# Mutations in a minibinder directed at RNA polymerase subunit G

The target was DNA-directed RNA polymerase subunit G from Thermoprotei, possibly a single domain of it. The site combined exposed β-strands with neighbouring loops and a short helix. All structures and binding outcomes here were predicted in silico, and none was measured.

Target sequence: MMKRFNCTVKNVEKHVLPRLFKVTCEVSGGGSLIFEFHEDLELSYSINESLTVTLADEKIQPGSNVDYCGKAFLYKVIDQEKEKIYLFSMGGYIFRFSLPSNIDELKVAESYYICVSKQQ

Starting 69-residue binder: GELVRVRSPFAPYEKYFEPFLRHPGDVEPVIALARADGNPALERLAEQESPDDFAARYDFLDAEVYVRR

Here is the predicted structure of the unmutated complex.
Amino acid sequence: MMKRFNCTVKNVEKHVLPRLFKVTCEVSGGGSLIFEFHEDLELSYSINESLTVTLADEKIQPGSNVDYCGKAFLYKVIDQEKEKIYLFSMGGYIFRFSLPSNIDELKVAESYYICVSKQQ
Amino acid sequence: GELVRVRSPFAPYEKYFEPFLRHPGDVEPVIALARADGNPALERLAEQESPDDFAARYDFLDAEVYVRR
Repeated sequence: MMKRFNCTVKNVEKHVLPRLFKVTCEVSGGGSLIFEFHEDLELSYSINESLTVTLADEKIQPGSNVDYCGKAFLYKVIDQEKEKIYLFSMGGYIFRFSLPSNIDELKVAESYYICVSKQQ
Repeated sequence: GELVRVRSPFAPYEKYFEPFLRHPGDVEPVIALARADGNPALERLAEQESPDDFAARYDFLDAEVYVRR
């Protein structure tokens, strides 16, 4: 399984923990993604920037435009009226996908791979 | 540049997560410890996050996170 999400950065804000940041994105076609990074990762995201986020059940071969990857543990799924929320921990960084439809292949308490790329 | 494995930024906070993992769903010992240590950011985090979100941060022990350098 491999899913690609085309995202637009809508906000970048400081987290409660020092030097940690939250990035809020709109997902093309519906939904949203919120993910985290720490200042020490030396990543930079700007409002209106286009990203591709890849979610897979196998390790992702990173292209030259991939700048942030990891192994992500799916720890919770929340069913809401119009969306399904998938919560991953990637080494303690939380990735929150809010999607209008299911990803049937995803199982709670299993590990996946997430990569964030900038669109060129 | 190449993808380089990085250390988790949560590793220095390990002692605050261990009591919670022994008693899941009970953040009060974490808040008390953070308050006693004078760590208001961690105190606020434990107060604001759901227990599941807070527990999920403990994944830092087996962290596989990579960034391009």

The binder's first and third helices met the target's Leu17 loop, its fourth helix lay against target Tyr75 and Lys76, and its second strand paired with target residues 67–71. Each round mutated the baseline, meaning the best design so far.

Round 1. Serine in place of Phe10, leucine in place of Ala41 and asparagine in place of Glu64 greatly weakened predicted binding. Phe10 had packed against target Leu17, Leu20 and Gly92, Ala41 against Leu17, and Glu64 against Lys71. The mutant could not be placed reliably on the target, so its contacts offered no explanation.

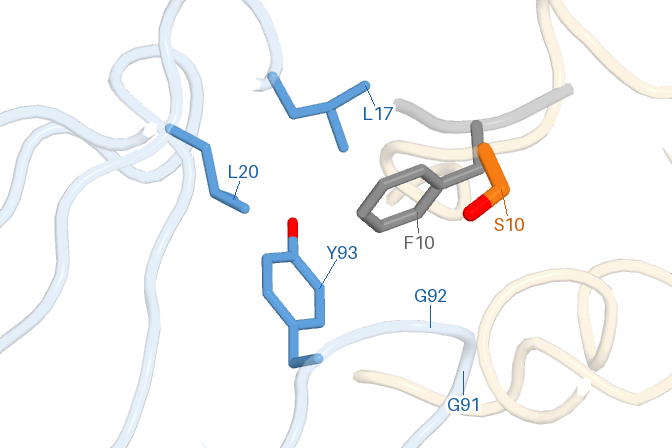
Serine in place of Phe10 near target Leu17, Leu20 and Tyr93, with the old side chain gray, the new one orange and target residues blue. Dashes in these pictures mark polar contacts in a single prediction; the discussion ignores those that don't recur across predictions.

Round 2. Glutamine in place of Glu47 was tried, and modelled binding held roughly steady. Neither residue made lasting target contact from the third helix, so this charge appeared unimportant. The baseline was kept.

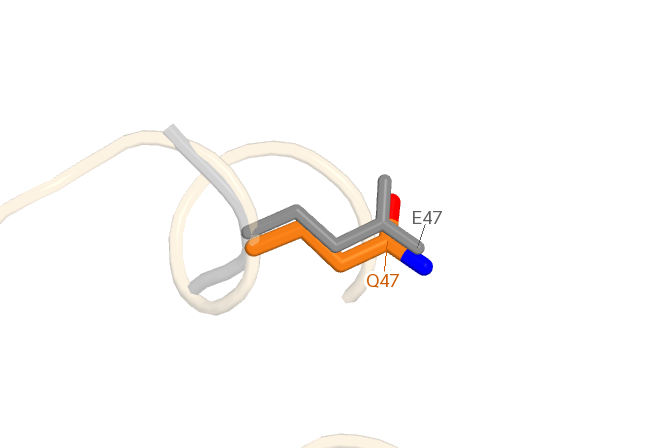
Glutamine in place of Glu47, with no target residue close enough to draw.

Round 3. With asparagine in place of Asp52 and glutamate in place of Asp53, the binder was predicted to grip worse. Neutral Asn52 lost the salt bridge to target Lys76 and only grazed Tyr75. The longer Glu53 still lay against target Tyr75 but lost the hydrogen bond to it and the contact with Ile94. Either mutation could have been responsible.

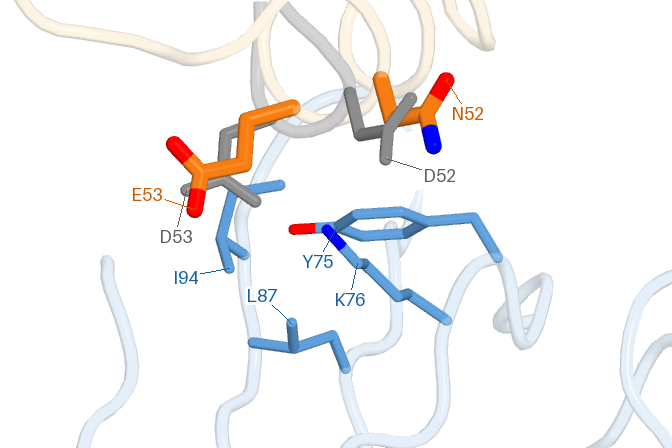
Asparagine in place of Asp52 and glutamate in place of Asp53, near target Tyr75, Lys76 and Ile94.

Round 4. Against the baseline, isoleucine in place of Ala41 likely lost on predicted binding. It kept alanine's contact with target Leu17 and added Pro18. The extra contact brought no benefit, suggesting that a bulky, branched side chain fitted poorly against this loop.

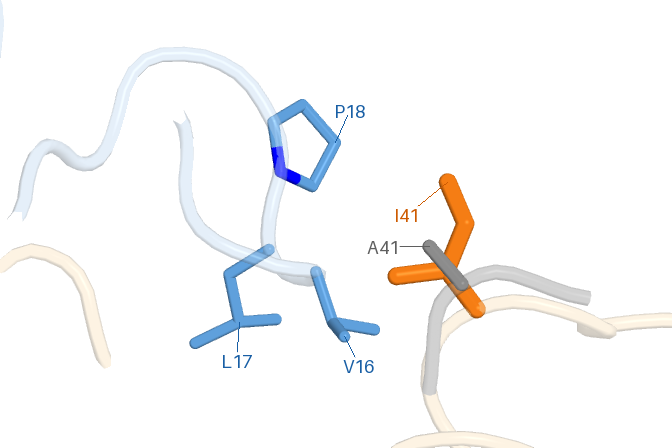
Isoleucine in place of Ala41, beside target Val16, Leu17 and Pro18.

Round 5. Under tyrosine in place of Phe10, arginine in place of Gln48 and proline in place of Asp59, the computed interface became much weaker. Tyr10 lost target Leu20, perhaps because its hydroxyl suited that nonpolar patch poorly. Pro59 gave up aspartate's packing and hydrogen bond at target Gly91 and may have distorted the fourth helix. Position 48 only brushed target Val16 before and after.

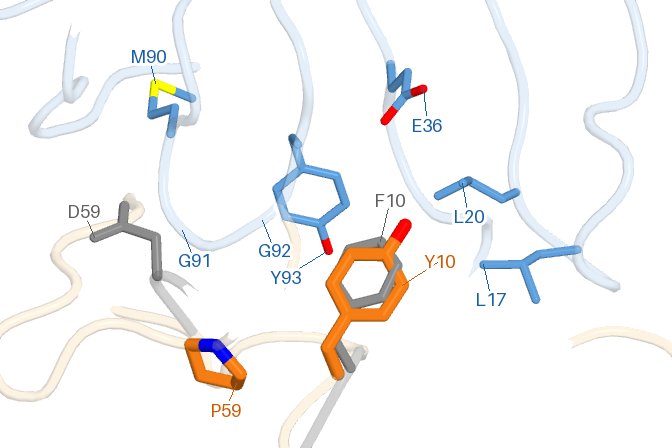
Tyrosine in place of Phe10 and proline in place of Asp59, near target Leu17, Leu20 and Gly91.

Round 6. Glutamine in place of both Pro12 and Asp59 was expected to improve binding. Position 12 remained out of contact. Gln59 traded the Gly91 contacts for packing against target Phe73 and Ser89, a surface that plausibly suited a longer, neutral side chain. Binder Tyr13 also reached target Leu17. Neither mutation was tested alone, and both entered the baseline.

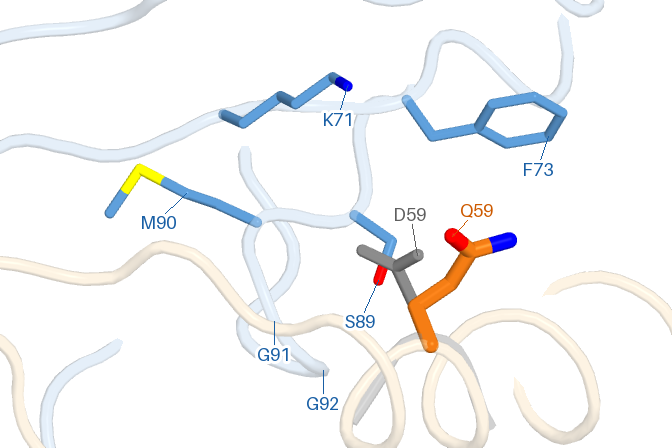
Glutamine in place of Asp59, near target Phe73, Ser89 and Gly91.

Round 7. Tryptophan in place of Ala41 and tyrosine in place of Glu64 sharply weakened modelled binding. Trp41, like isoleucine, touched target Leu17 and Pro18, while binder Tyr13 lost Leu17, consistent with crowding. Tyr64 lost both the backbone hydrogen bond and the packing with target Lys71, loosening one end of the strand pairing.

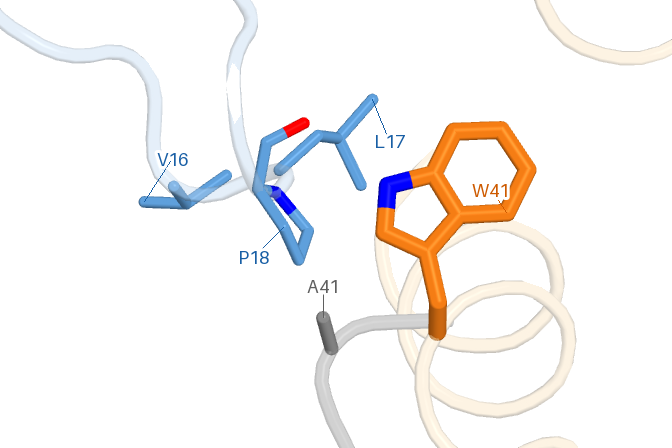
Tryptophan in place of Ala41, beside target Val16, Leu17 and Pro18.

Round 8. Glutamine was tried in place of both Phe10 and Glu49, and predicted binding dropped steeply. Polar Gln10 kept none of the ring's contacts with target Leu17, Leu20, Gly92 and Tyr93, and binder Asp52 lost its salt bridge. Glu49 had merely skimmed target His15 and Ile94 before Gln49 lost touch, making the missing ring the likelier cause.

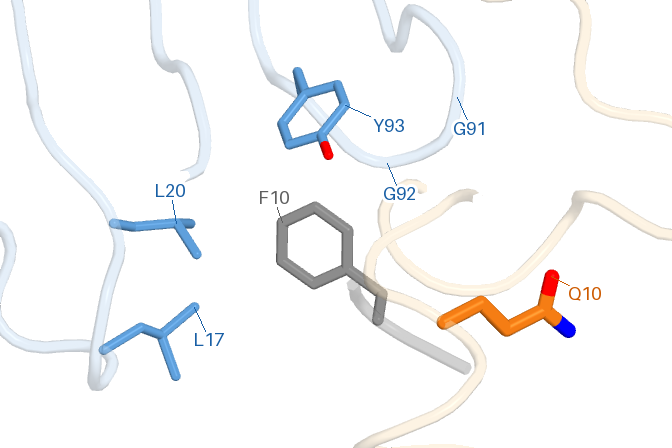
Glutamine in place of Phe10, near target Leu17, Leu20 and Tyr93.

Round 9. With arginine in place of Leu42 and aspartate in place of Glu64, the modelled grip was far worse. Arg42 lost leucine's faint contact with target Leu17, and binder Phe10 and Ala41 also left that residue, possibly because the new charge disturbed the hydrophobic cluster. The shorter Asp64 kept its backbone bond to target Lys71 but no longer packed against it.

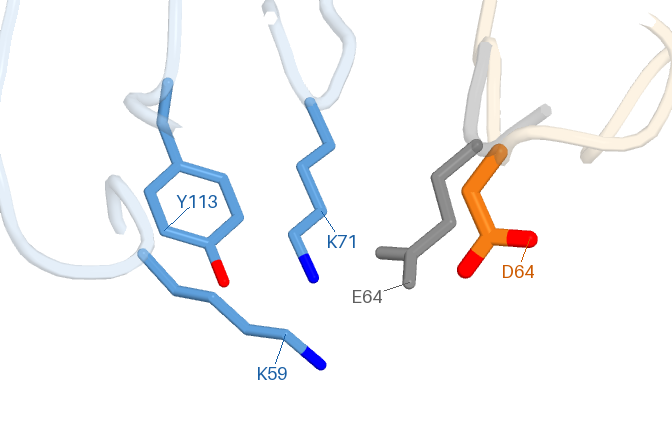
Aspartate in place of Glu64, near target Lys59, Lys71 and Tyr113.

Round 10. Against the baseline, threonine in place of Ser8, tyrosine in place of Phe10 and arginine in place of Tyr13 lost heavily on predicted binding. Thr8 lacked serine's hydrogen bond to the target Gly91 backbone, Tyr10 retained only target Tyr93, and Arg13 lost target Leu17. Binder Pro9 also left target His38 and Tyr93, so the first helix largely disengaged.

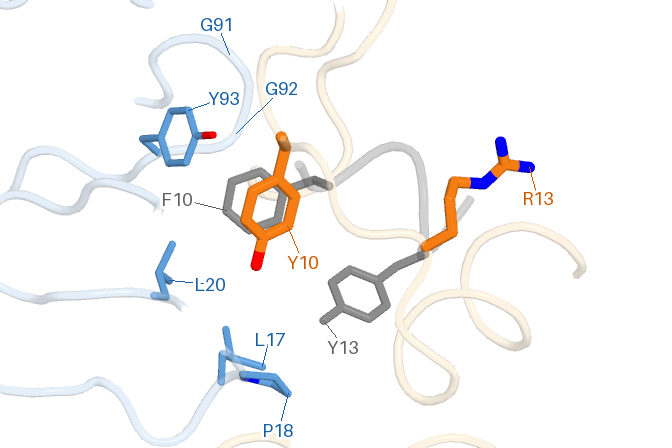
Tyrosine in place of Phe10 and arginine in place of Tyr13, near target Leu17, Leu20 and Tyr93.

Round 11. Under phenylalanine in place of Leu21 and glutamate in place of Asp52, the predicted interface became weaker. Glu52 preserved the salt bridge to target Lys76 but lost the packing against Tyr75, suggesting that length mattered as well as charge. Position 21 stayed off the target, although an effect on the binder's fold was possible.

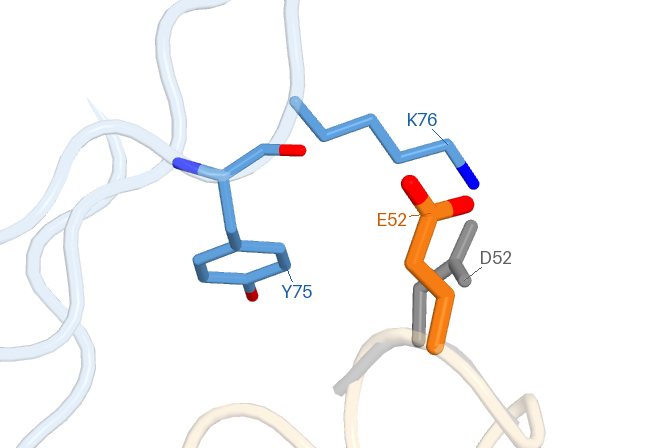
Glutamate in place of Asp52, beside target Tyr75 and Lys76.

Round 12. Tyrosine in place of Asp52 and valine in place of Gln59 were expected to weaken binding substantially. Tyr52 lay against target Tyr75 and hydrogen-bonded to its backbone, while the Lys76 salt bridge passed to binder Asp53. Val59, perhaps too short, lost target Phe73 and Ser89.

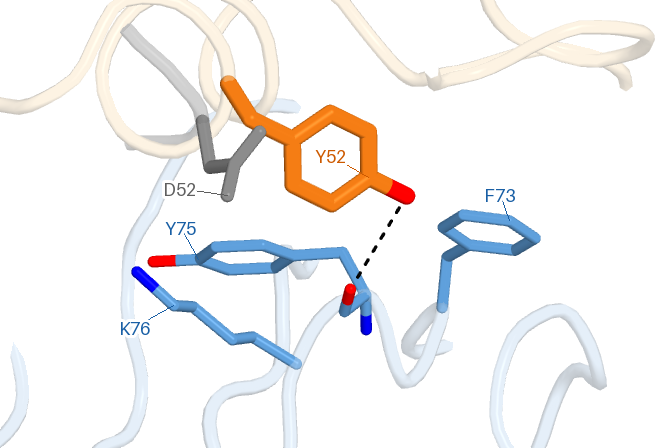
Tyrosine in place of Asp52, near target Phe73, Tyr75 and Lys76.

Round 13. Glutamate in place of Ala11, asparagine in place of His23 and isoleucine in place of Leu42 strengthened predicted binding. Positions 11 and 23 made no steady target contact in either form. Ile42 packed against target Leu17, which leucine had hardly reached. Better hydrophobic fit was a plausible but unisolated cause, and all three mutations joined the baseline.

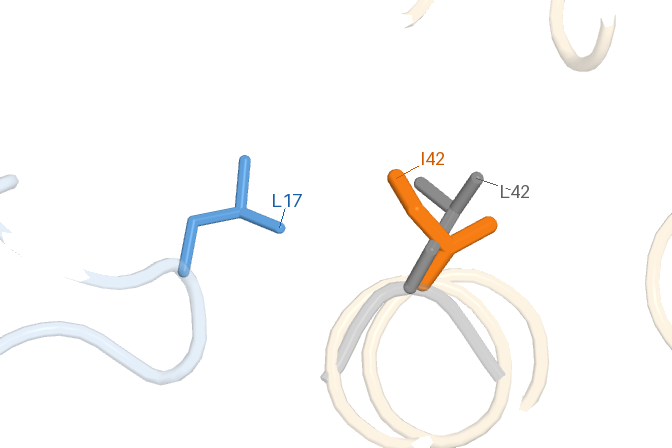
Isoleucine in place of Leu42, beside target Leu17.

Round 14. Lysine in place of Leu33, glutamate in place of Gln59 and aspartate in place of Ala63 were tried, and computed binding fell. Glu59 lost target Phe73, Ser89 and Gly91 despite matching glutamine in size, which suggested that a charge was unwelcome there. Position 33 stayed off the target, and position 63 remained marginal, brushing target Gly91 and now Lys71.

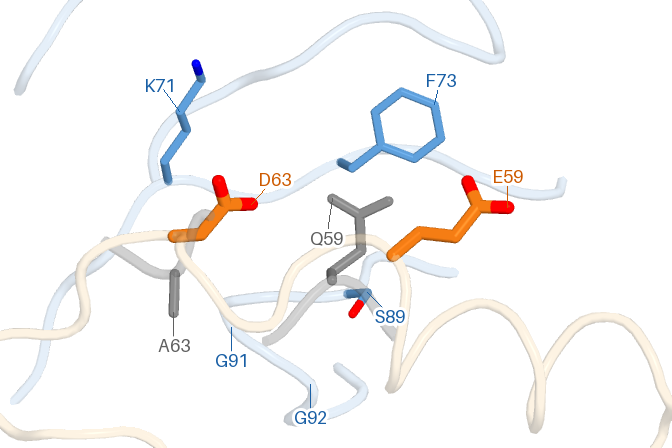
Glutamate in place of Gln59 and aspartate in place of Ala63, near target Lys71, Phe73 and Gly91.

Round 15. With tyrosine in place of Arg68, the binder was predicted to grip far worse. Arginine had hydrogen-bonded to the backbone of target Gly63, Ser64 and Val66. Tyrosine kept the strand pairing with target Asp67 and leaned on Pro62, but lost those loop bonds, probably because it lacked arginine's several donors. Binder Leu3 and Arg69 also lost contacts.

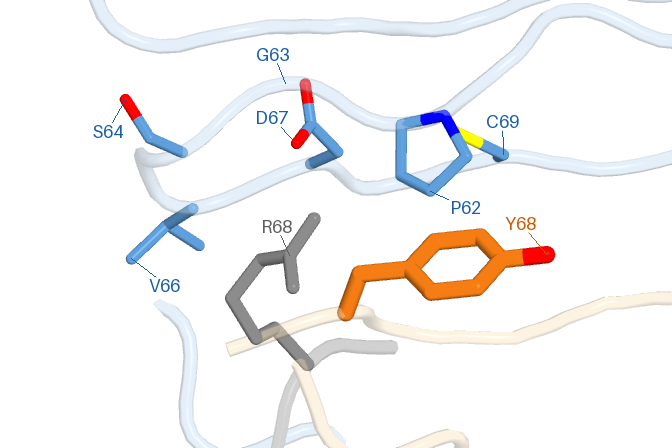
Tyrosine in place of Arg68, near target Pro62, Gly63, Ser64 and Val66.

Round 16. Against the baseline, leucine in place of Tyr58 likely won on predicted binding and was adopted. Neither side chain held a target contact from the fourth helix, so the contacts did not explain the gain.

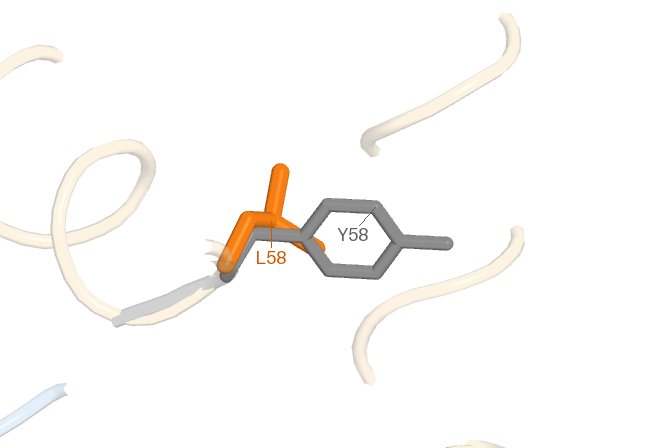
Leucine in place of Tyr58, with no target residue close enough to draw.

The best design carried Glu11, Gln12, Asn23, Ile42, Leu58 and Gln59. Its interface was modelled with confidence, and its predicted binding far exceeded that of the starting binder.

Final sequence: GELVRVRSPFEQYEKYFEPFLRNPGDVEPVIALARADGNPAIERLAEQESPDDFAARLQFLDAEVYVRR

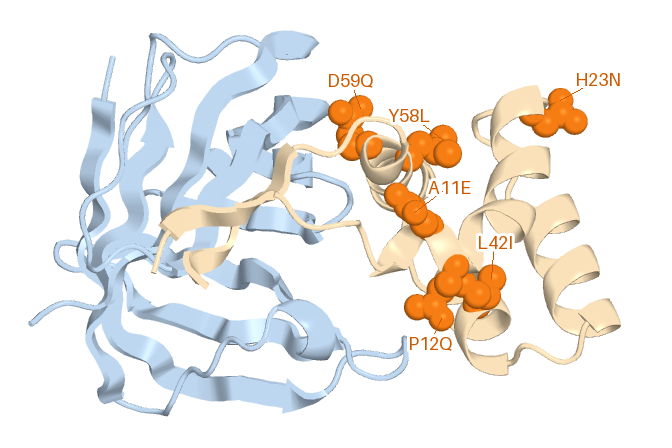
The final complex, with the target pale blue, the binder pale orange and side chains differing from the start as orange spheres.

Overall, the predictions favored a close hydrophobic fit around target Leu17, with binder Phe10 and Tyr13, a small alanine at 41 and isoleucine at 42. On the fourth helix, they favored a short acid at 52 facing target Tyr75 and Lys76, Asp53 bonded to Tyr75, and neutral glutamine at 59 against Phe73. Leucine was preferred to tyrosine at the non-contacting position 58. Binder Arg57, paired with target Glu36, was retained but never varied. The binder's strand was best left with Glu64 against target Lys71 and Arg68 donating hydrogen bonds to the target's loop backbone.

The clearest mutations to avoid, each tested alone, were isoleucine at 41 and tyrosine at 68. Smaller or more polar residues at 10, arginine at 42, replacements of Asp52 or Glu64, and proline, valine or glutamate at 59 also accompanied weaker predicted binding, though only in combination with other mutations.